# Side-chain chemistry at a nanobody interface with a bacterial DNA repair methyltransferase

A surface made largely of loops poses a mixed chemical problem. Exposed backbone groups need hydrogen-bond partners once water is displaced, while nearby hydrophobic side chains lie among charged ones that are costly to bury. The site considered here, on a bacterial methylated-DNA--protein-cysteine methyltransferase, is of this kind, and the binder is a nanobody (VHH).

Target sequence: MPLPAILHTVAIPTPAGEFQAHFSADGLVRLDFPKRRNDSSLAGPSSLPAPFRTWAEATKAALEDALADRRSAEPAALPPLDLSGATPFRRRVWAELRRIPRGMTQSYGEIAEALGKRRAARAVGGACGANPVPVLIPCHRVLAANGRLGGFSGGLEWKRRLLAIEGVLLT

Starting nanobody sequence: QLQLVESGGGLVQAGGSLRLSCTASGSTVSMGWFRQGPGKEREFVAYINLLYGFTYYADSVKGRFTISRDNAKNTLYLQMNSLKSEDTAVYYCAALVSYSDPDVVWGKGTRVTVSS

Folding the sequences together gives this model.
Amino acid sequence: MPLPAILHTVAIPTPAGEFQAHFSADGLVRLDFPKRRNDSSLAGPSSLPAPFRTWAEATKAALEDALADRRSAEPAALPPLDLSGATPFRRRVWAELRRIPRGMTQSYGEIAEALGKRRAARAVGGACGANPVPVLIPCHRVLAANGRLGGFSGGLEWKRRLLAIEGVLLT
Amino acid sequence: QLQLVESGGGLVQAGGSLRLSCTASGSTVSMGWFRQGPGKEREFVAYINLLYGFTYYADSVKGRFTISRDNAKNTLYLQMNSLKSEDTAVYYCAALVSYSDPDVVWGKGTRVTVSS
Repeated sequence: MPLPAILHTVAIPTPAGEFQAHFSADGLVRLDFPKRRNDSSLAGPSSLPAPFRTWAEATKAALEDALADRRSAEPAALPPLDLSGATPFRRRVWAELRRIPRGMTQSYGEIAEALGKRRAARAVGGACGANPVPVLIPCHRVLAANGRLGGFSGGLEWKRRLLAIEGVLLT
Repeated sequence: QLQLVESGGGLVQAGGSLRLSCTASGSTVSMGWFRQGPGKEREFVAYINLLYGFTYYADSVKGRFTISRDNAKNTLYLQMNSLKSEDTAVYYCAALVSYSDPDVVWGKGTRVTVSS
């Protein structure tokens, strides 16, 4: 499957650090977590032409909403997502993740069951790890059995941080 | 400094019931119970997300244990029914204090022994 061509990469500053957003002609393809080292070489959202400026602004608003310690009455709308490089199974998993409310969690097995594939928990875990747009597609809300943390594409420190923001108790 | 004080542990016959309590000295965003059996790692039992009201249980205790909270008394409860020998453990109250700090605050624990 061909990967979408990235046309713009832009810095998205947030209170939790500077994310990097990667846009194709069709939308947000990938979102990278802040790096430890400050990388100020990327342009900010206001330097982009339409529609990319609008998409970057929507990305920033959605990230700020997700990272806020209080729930907004109306969550920020996402930019268009370009998931065209992913398999149908992965897209189905990611669609199920987007249904998990803030502050709620599900197990890999529960997601597999929701997809009608009760024996596919390992494959669901693989799809969660392949999530190109973490935070906005909330794979951090999926846990291993008995509330164990499991893996996360952005590292376990970020998974713990996102879950703590949502009031999820883990060890 | 948040403090968590557990009580209600003890010796109980298999099939019996026990109710654990945990009083918090200040506000929390979530509270729950973990346990550590002999020679085992600490494991999740149940918790309440106080912001959103969701409750969660480990598979091993679903249908037997009920977690609840008295907000006026700032006290968390764990009702344990149909107790089994494998429920023998030190039970720890745990809490998240703020959304910006992922570190868990722990109580000192209360021992539950289930005899056959």

Residues are numbered sequentially along each chain, not by an antibody scheme. Every structure and binding outcome below is computed, and none comes from an experiment. Each variant is built from, and compared with, the best design so far, called the working design.

## The aromatic and polar contacts around target Gly103

Y52Q/A95L is predicted to be strongly deleterious. In the starting design, binder Tyr52 lies against target Arg71, Arg102, Gly103 and Glu166 and hydrogen-bonds to Arg102, while binder Ala95 only grazes target Leu169. The variant cannot be placed reliably on the target. Glutamine can hydrogen-bond but lacks the broad face of a ring, and leucine may crowd a position sized for alanine, so either change could be responsible.

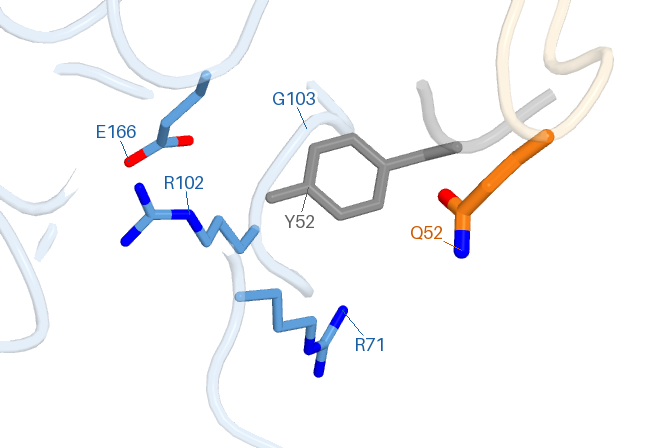
Y52Q laid onto the earlier design's pose, with the old side chain in gray, the new one in orange and target Arg71, Arg102, Gly103 and Glu166 in blue. Dashes in these pictures mark polar contacts in a single prediction; a bond that most other predictions lack is treated as absent in the text.

Y52E/P102D also ranks far worse than the start. It gives up both the Tyr52 ring and the packing of binder Pro102 against target Arg160, and no dependable binding mode emerges. Each new carboxylate replaces a residue that contacts a target arginine, so the prospect of opposite charges is apparently not enough. Binder Glu52 could also be repelled by target Glu166.

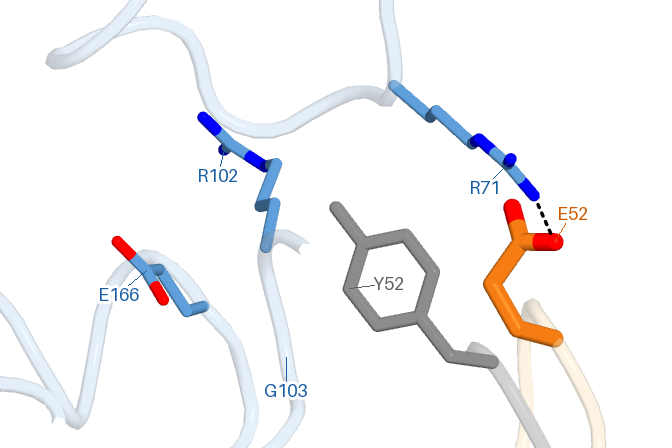
Y52E beside target Arg71, Arg102, Gly103 and Glu166.

With N49Q/A95V, predicted affinity falls sharply. Binder Asn49 hydrogen-bonds to the backbone of target Gly103, Glu166 and Gly167 and rests against Gly167, whereas the variant has no trustworthy pose. Glutamine carries the same amide one methylene farther out, which may spoil that geometry, although the branched valine at binder position 95 could contribute as well. The start remains the working design.

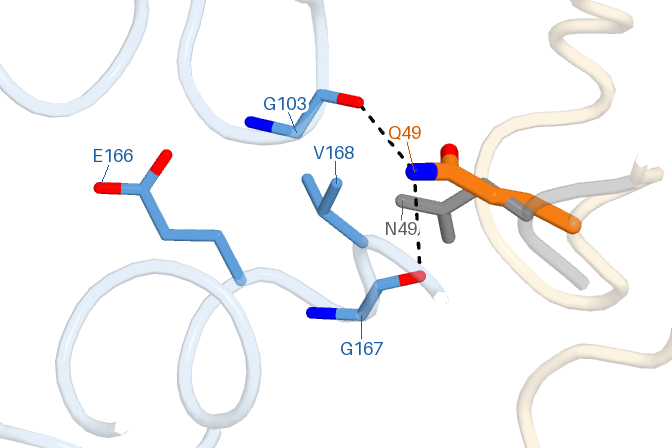
N49Q with target Gly103, Glu166, Gly167 and Val168.

Y56H/V104P is predicted to improve binding. Binder Tyr56 hydrogen-bonds to the backbone of target Gly103 and Thr105, and the smaller histidine instead packs against target Met104. At binder position 104, proline keeps the contact that valine makes with target Leu169, and the adjacent binder Asp103 gains a salt bridge to target Arg160. Proline may restrain the loop in a shape that presents this aspartate, but its effect cannot be separated from that of histidine. Both changes enter the working design.

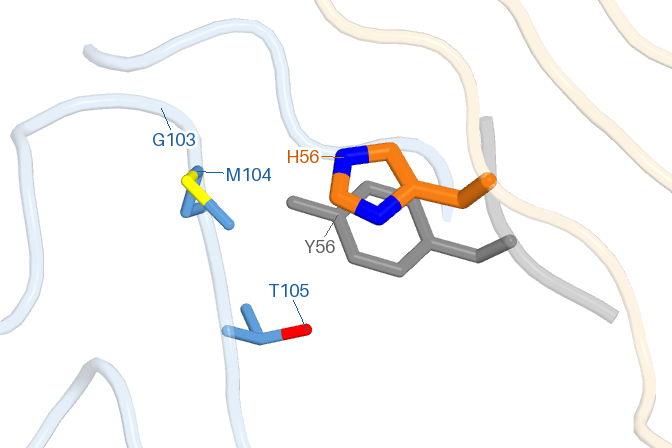
Y56H next to target Gly103, Met104 and Thr105.

## The target segment from Arg160 to Leu169 and its flanks

Y99K/P104N is much less likely to bind, by the model. In the working design, binder Tyr99 packs against target Asp69 and Ile165, and binder Pro104 against target Leu169. With polar replacements at both positions, the nanobody's placement becomes uncertain. Lysine might in principle pair with target Asp69, but lost hydrophobic contact or a looser loop may outweigh any such attraction.

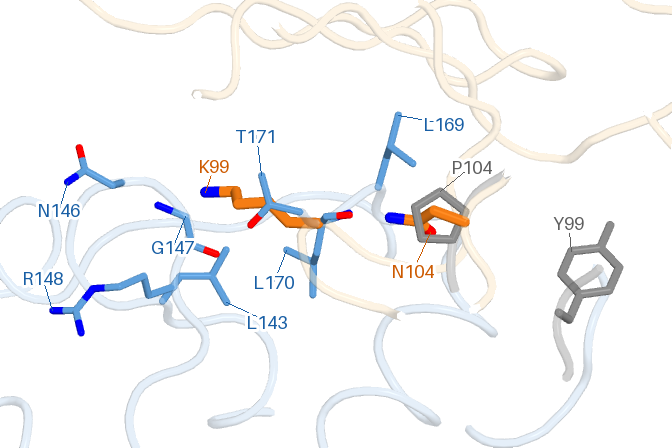
Y99K/P104N laid onto the earlier design's pose, with target residues including Asn146, Arg148, Leu169 and Thr171.

Y52V/D103S ranks worse than the working design. Of the contacts made by binder Tyr52, valine retains only the one with target Arg71. Binder Ser103 has no stable partner, so the salt bridge to target Arg160 disappears as well. The complex still forms in the model, and either loss could account for the decline.

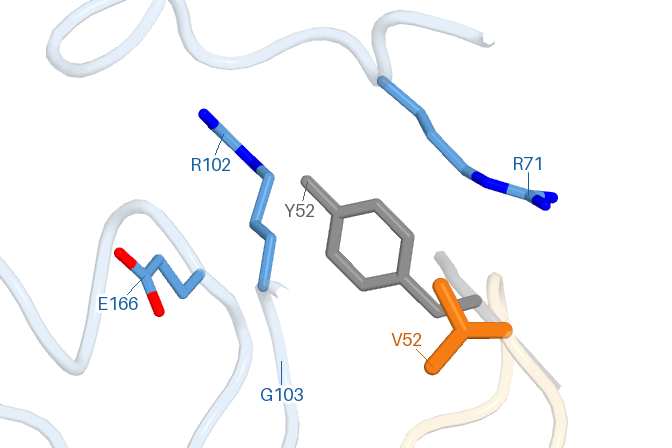
Y52V among target Arg71, Arg102, Gly103 and Glu166.

The single change L96D is predicted to impair binding severely. Binder Leu96 sits against target Gly167 and Leu169, and the aspartate variant yields no reliable complex. The likely cause is that a carboxylate must shed water to occupy this uncharged patch and receives little in return.

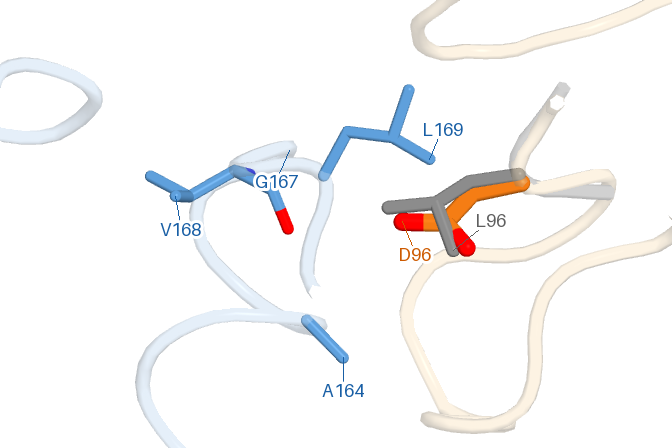
L96D facing target Ala164, Gly167, Val168 and Leu169.

Y52T/P104M brings a large fall in predicted affinity. Its pose is too uncertain for new contacts to be assigned. Threonine is probably too short to span the target surface that binder Tyr52 covers, and methionine, though hydrophobic, removes the backbone restraint of binder Pro104. The result fits a preference for tyrosine at position 52 without isolating it.

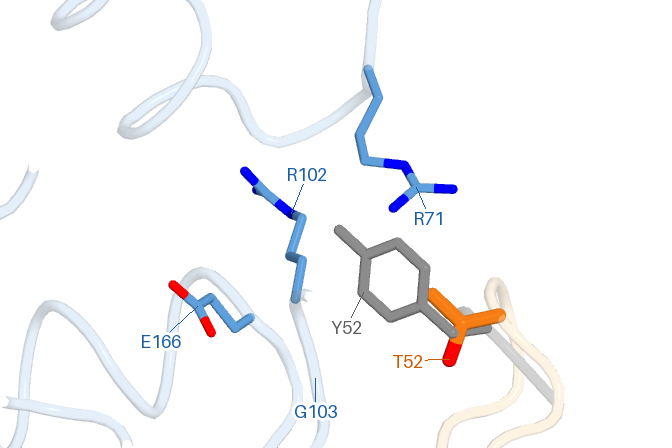
Y52T with target Arg71, Arg102, Gly103 and Glu166.

L96F/Y99F is predicted to be highly deleterious. Binder Leu96 contacts target Gly167 and Leu169, and binder Tyr99 contacts target Asp69 and Ile165, but the model settles on no arrangement for the variant. Position 99 loses only a hydroxyl, whereas position 96 acquires a bulky, rigid ring. Crowding at 96 is therefore a plausible, though unproven, explanation.

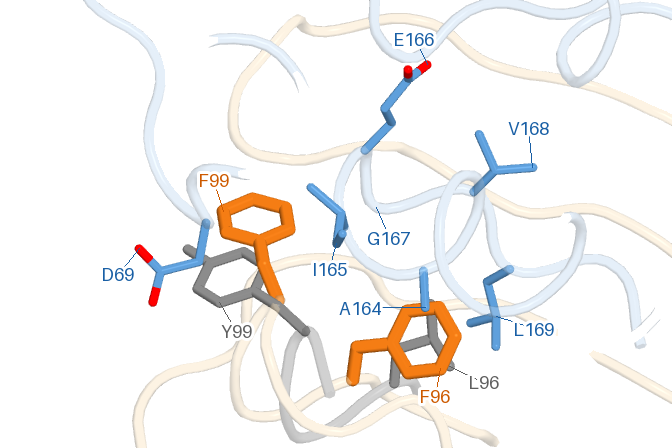
L96F/Y99F alongside target Asp69 and the stretch from Ala164 to Leu169.

Y47G/N49Q is predicted to impair binding. Glycine forfeits the packing of binder Tyr47 against target Val168 and Leu169. Binder Gln49 lies against target Glu166 and Gly167 and keeps the backbone hydrogen bond to Glu166, but not those to Gly103 and Gly167. Binder Tyr52 also loses contact with target Glu166, as does binder Leu96 with target Gly167.

Gains elsewhere do not compensate: binder Lys62 pairs with target Glu110, binder Ala94 meets target Leu169, and binder Tyr99 makes a main-chain hydrogen bond with target Ile165. Glutamine at 49 is thus compatible with a modelled complex in this background, although it appears to match the target backbone less fully than asparagine.

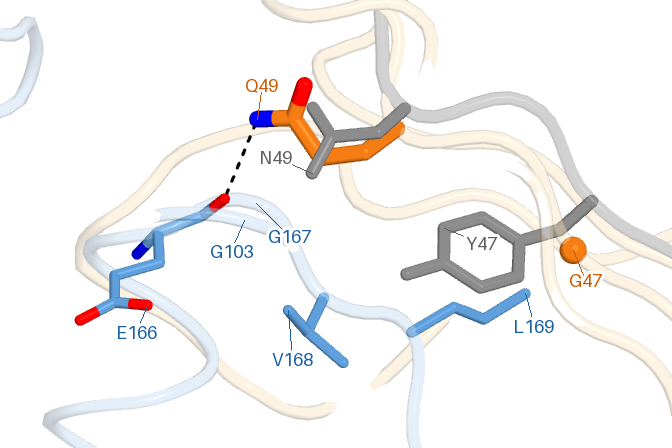
Y47G/N49Q with target Gly103, Glu166, Gly167, Val168 and Leu169.

L96I/D101T ranks far below the working design. Before the changes, binder Leu96 packs against target Gly167 and Leu169 and binder Asp101 only brushes target Ala164; afterwards there is no credible pose. Isoleucine matches leucine in size but branches closer to the backbone, so shape may matter at 96. Alternatively, Asp101 may support the binder loop in a way that its target contacts do not reveal.

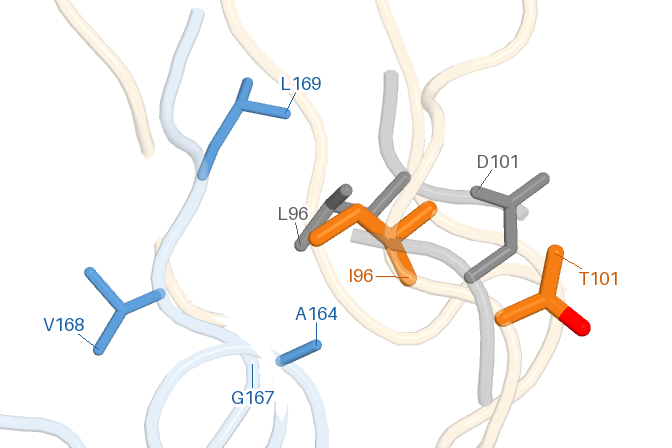
L96I/D101T near target Ala164, Gly167, Val168 and Leu169.

For A94W/Y99L, predicted affinity drops steeply. Binder Ala94 makes only marginal contact with target Leu169, and binder Tyr99 leans on target Asp69 and Ile165. The variant cannot be positioned with confidence. Tryptophan may be too large for position 94, so this result says little about leucine at 99 on its own.

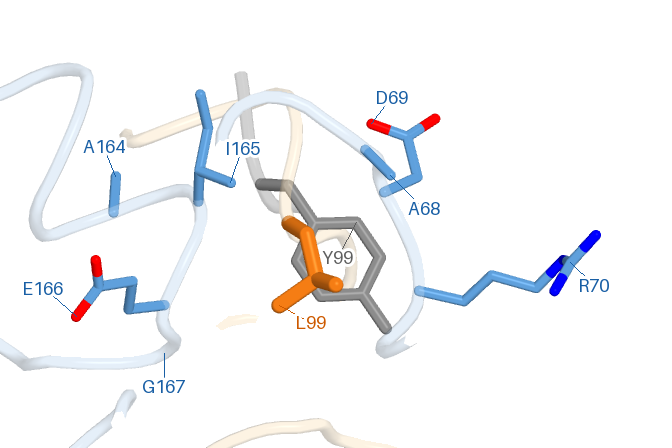
Y99L with target residues including Asp69, Arg70, Ala164 and Ile165.

Y99V is predicted to be beneficial. Binder Val99 preserves the packing against target Asp69 and Ile165 and adds Ala164. Farther away, binder Lys62 forms a salt bridge with target Glu110, and binder Trp106 reaches target Thr171. An aromatic ring is evidently dispensable at 99 in the model, and the compact side chain may let the whole nanobody settle differently. This change is carried forward with Y56H/V104P.

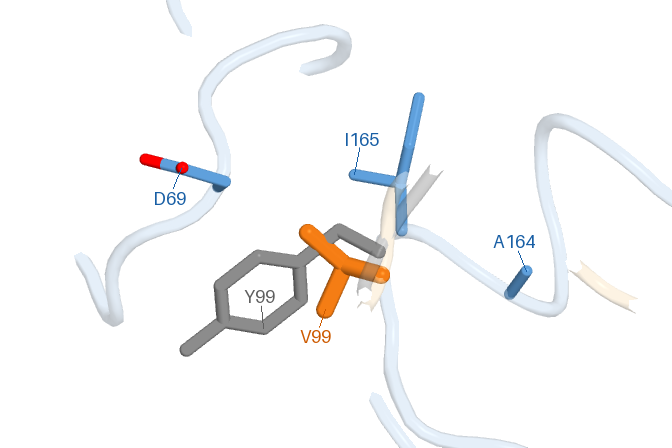
Y99V beside target Asp69, Ala164 and Ile165.

## The binder loops around target Ile165 and Gly167

S30G makes the nanobody less likely to bind, by the model. Binder Ser30 hydrogen-bonds to the backbone of target Gly167, whereas glycine makes no persistent contact. Binder Tyr47 gains packing against target Gly167 and hydrogen bonds to the backbone of Gly167 and Leu169, yet the variant still falls short. The serine hydroxyl probably matters, and glycine may also make the loop more costly to order.

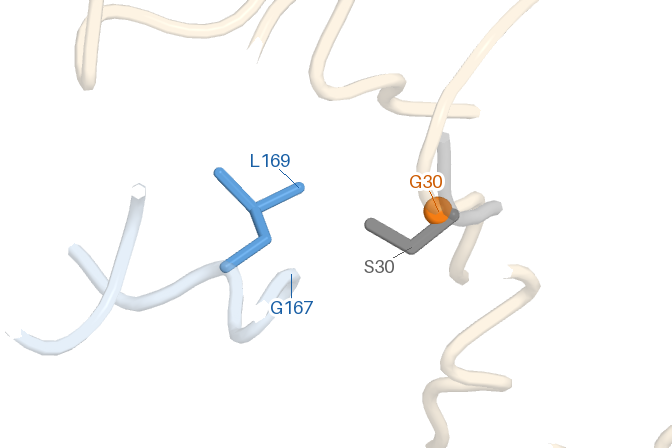
S30G near target Gly167 and Leu169.

V99H/P102M is predicted to be deleterious. Binder His99 loses valine's contact with target Ala164, but packs against target Asp69 and Ile165 and hydrogen-bonds to Asp69 and the Ile165 backbone. Binder Met102 touches target Arg160 and Arg161 but lacks the hydrogen bond between proline's backbone and Arg160.

Elsewhere, binder Leu96 and Pro104 gain contact with target Leu169, while binder Lys62, Leu96 and Trp106 disengage from target Glu110, Ala164 and Thr171, respectively. The new local hydrogen bonds may come at the expense of the wider fit, and neither change is kept.

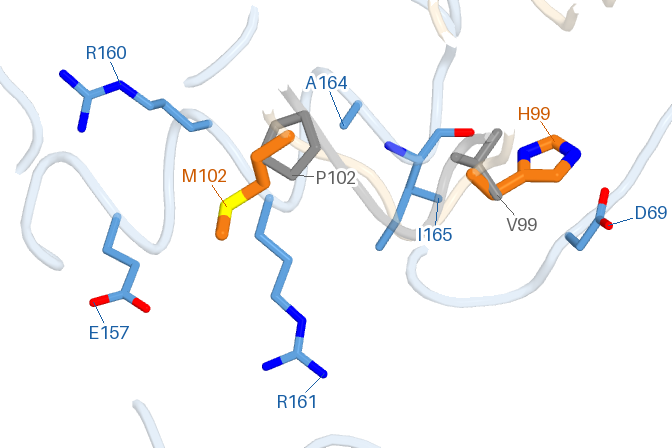
V99H/P102M with target Asp69, Glu157, Arg160, Arg161, Ala164 and Ile165.

M31G ranks worse than the working design. Methionine and glycine at binder position 31 both make only glancing contact with target Leu169, and binder Pro104 gains packing against that same residue. The contacts do not explain the result; methionine may instead support the nanobody's own fold.

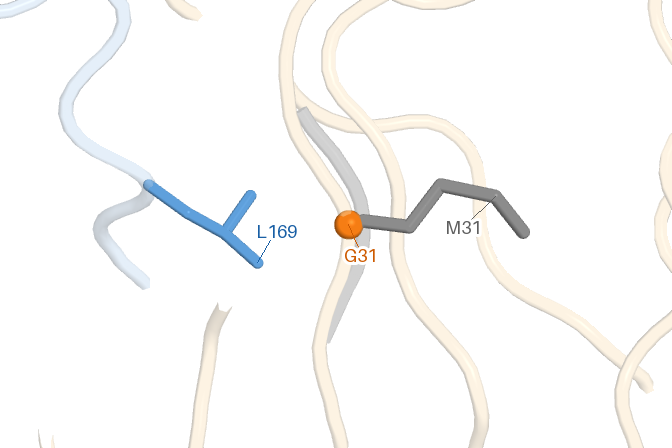
M31G and target Leu169.

## The interface as a whole

The best design overall carries Y56H/Y99V/V104P. It ranks far better than the start, and its interface is predicted with moderate confidence.

Final nanobody sequence: QLQLVESGGGLVQAGGSLRLSCTASGSTVSMGWFRQGPGKEREFVAYINLLYGFTHYADSVKGRFTISRDNAKNTLYLQMNSLKSEDTAVYYCAALVSVSDPDPVWGKGTRVTVSS

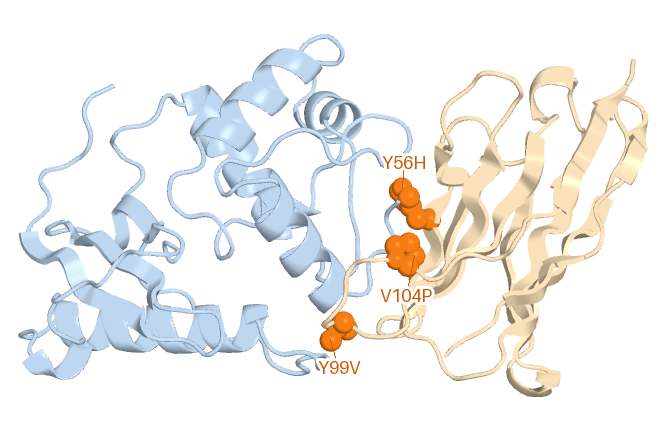
The final complex, with the target in pale blue, the binder in pale orange and the side chains that differ from the start as orange spheres.

The predictions favor a binder that meets the target's exposed backbone with short polar side chains: Ser30 for target Gly167, and Asn49 for target Gly103, Glu166 and Gly167. Aromatic residues surround these hydrogen bonds. Binder Tyr52 spans target Arg71, Arg102, Gly103 and Glu166, and binder Tyr47 covers target Val168 and Leu169. The evidence for binder positions 47, 49 and 52 comes only from paired changes. Binder Phe34 and Phe54 add packing near target Leu169 and Met104, respectively, but are untested.

Along the target stretch from Ala164 to Gly167, the model prefers aliphatic side chains of suitable size, with leucine at binder position 96 and valine at 99. It favors binder His56 and Pro104 as a pair, although neither is a steady contact in the final complex. Charged residues appear best placed where they have a partner, as with binder Asp103 and target Arg160, or binder Lys62 and target Glu110. Binder Pro102 also engages target Arg160.

The clearest changes to avoid in the binder are a negative charge at 96 and glycine at 30 or 31. With less certainty, the predictions also disfavor removing the rings at 47 and 52, lengthening the amide at 49, reshaping Leu96, replacing the prolines at 102 and 104, and enlarging the alanines at 94 and 95.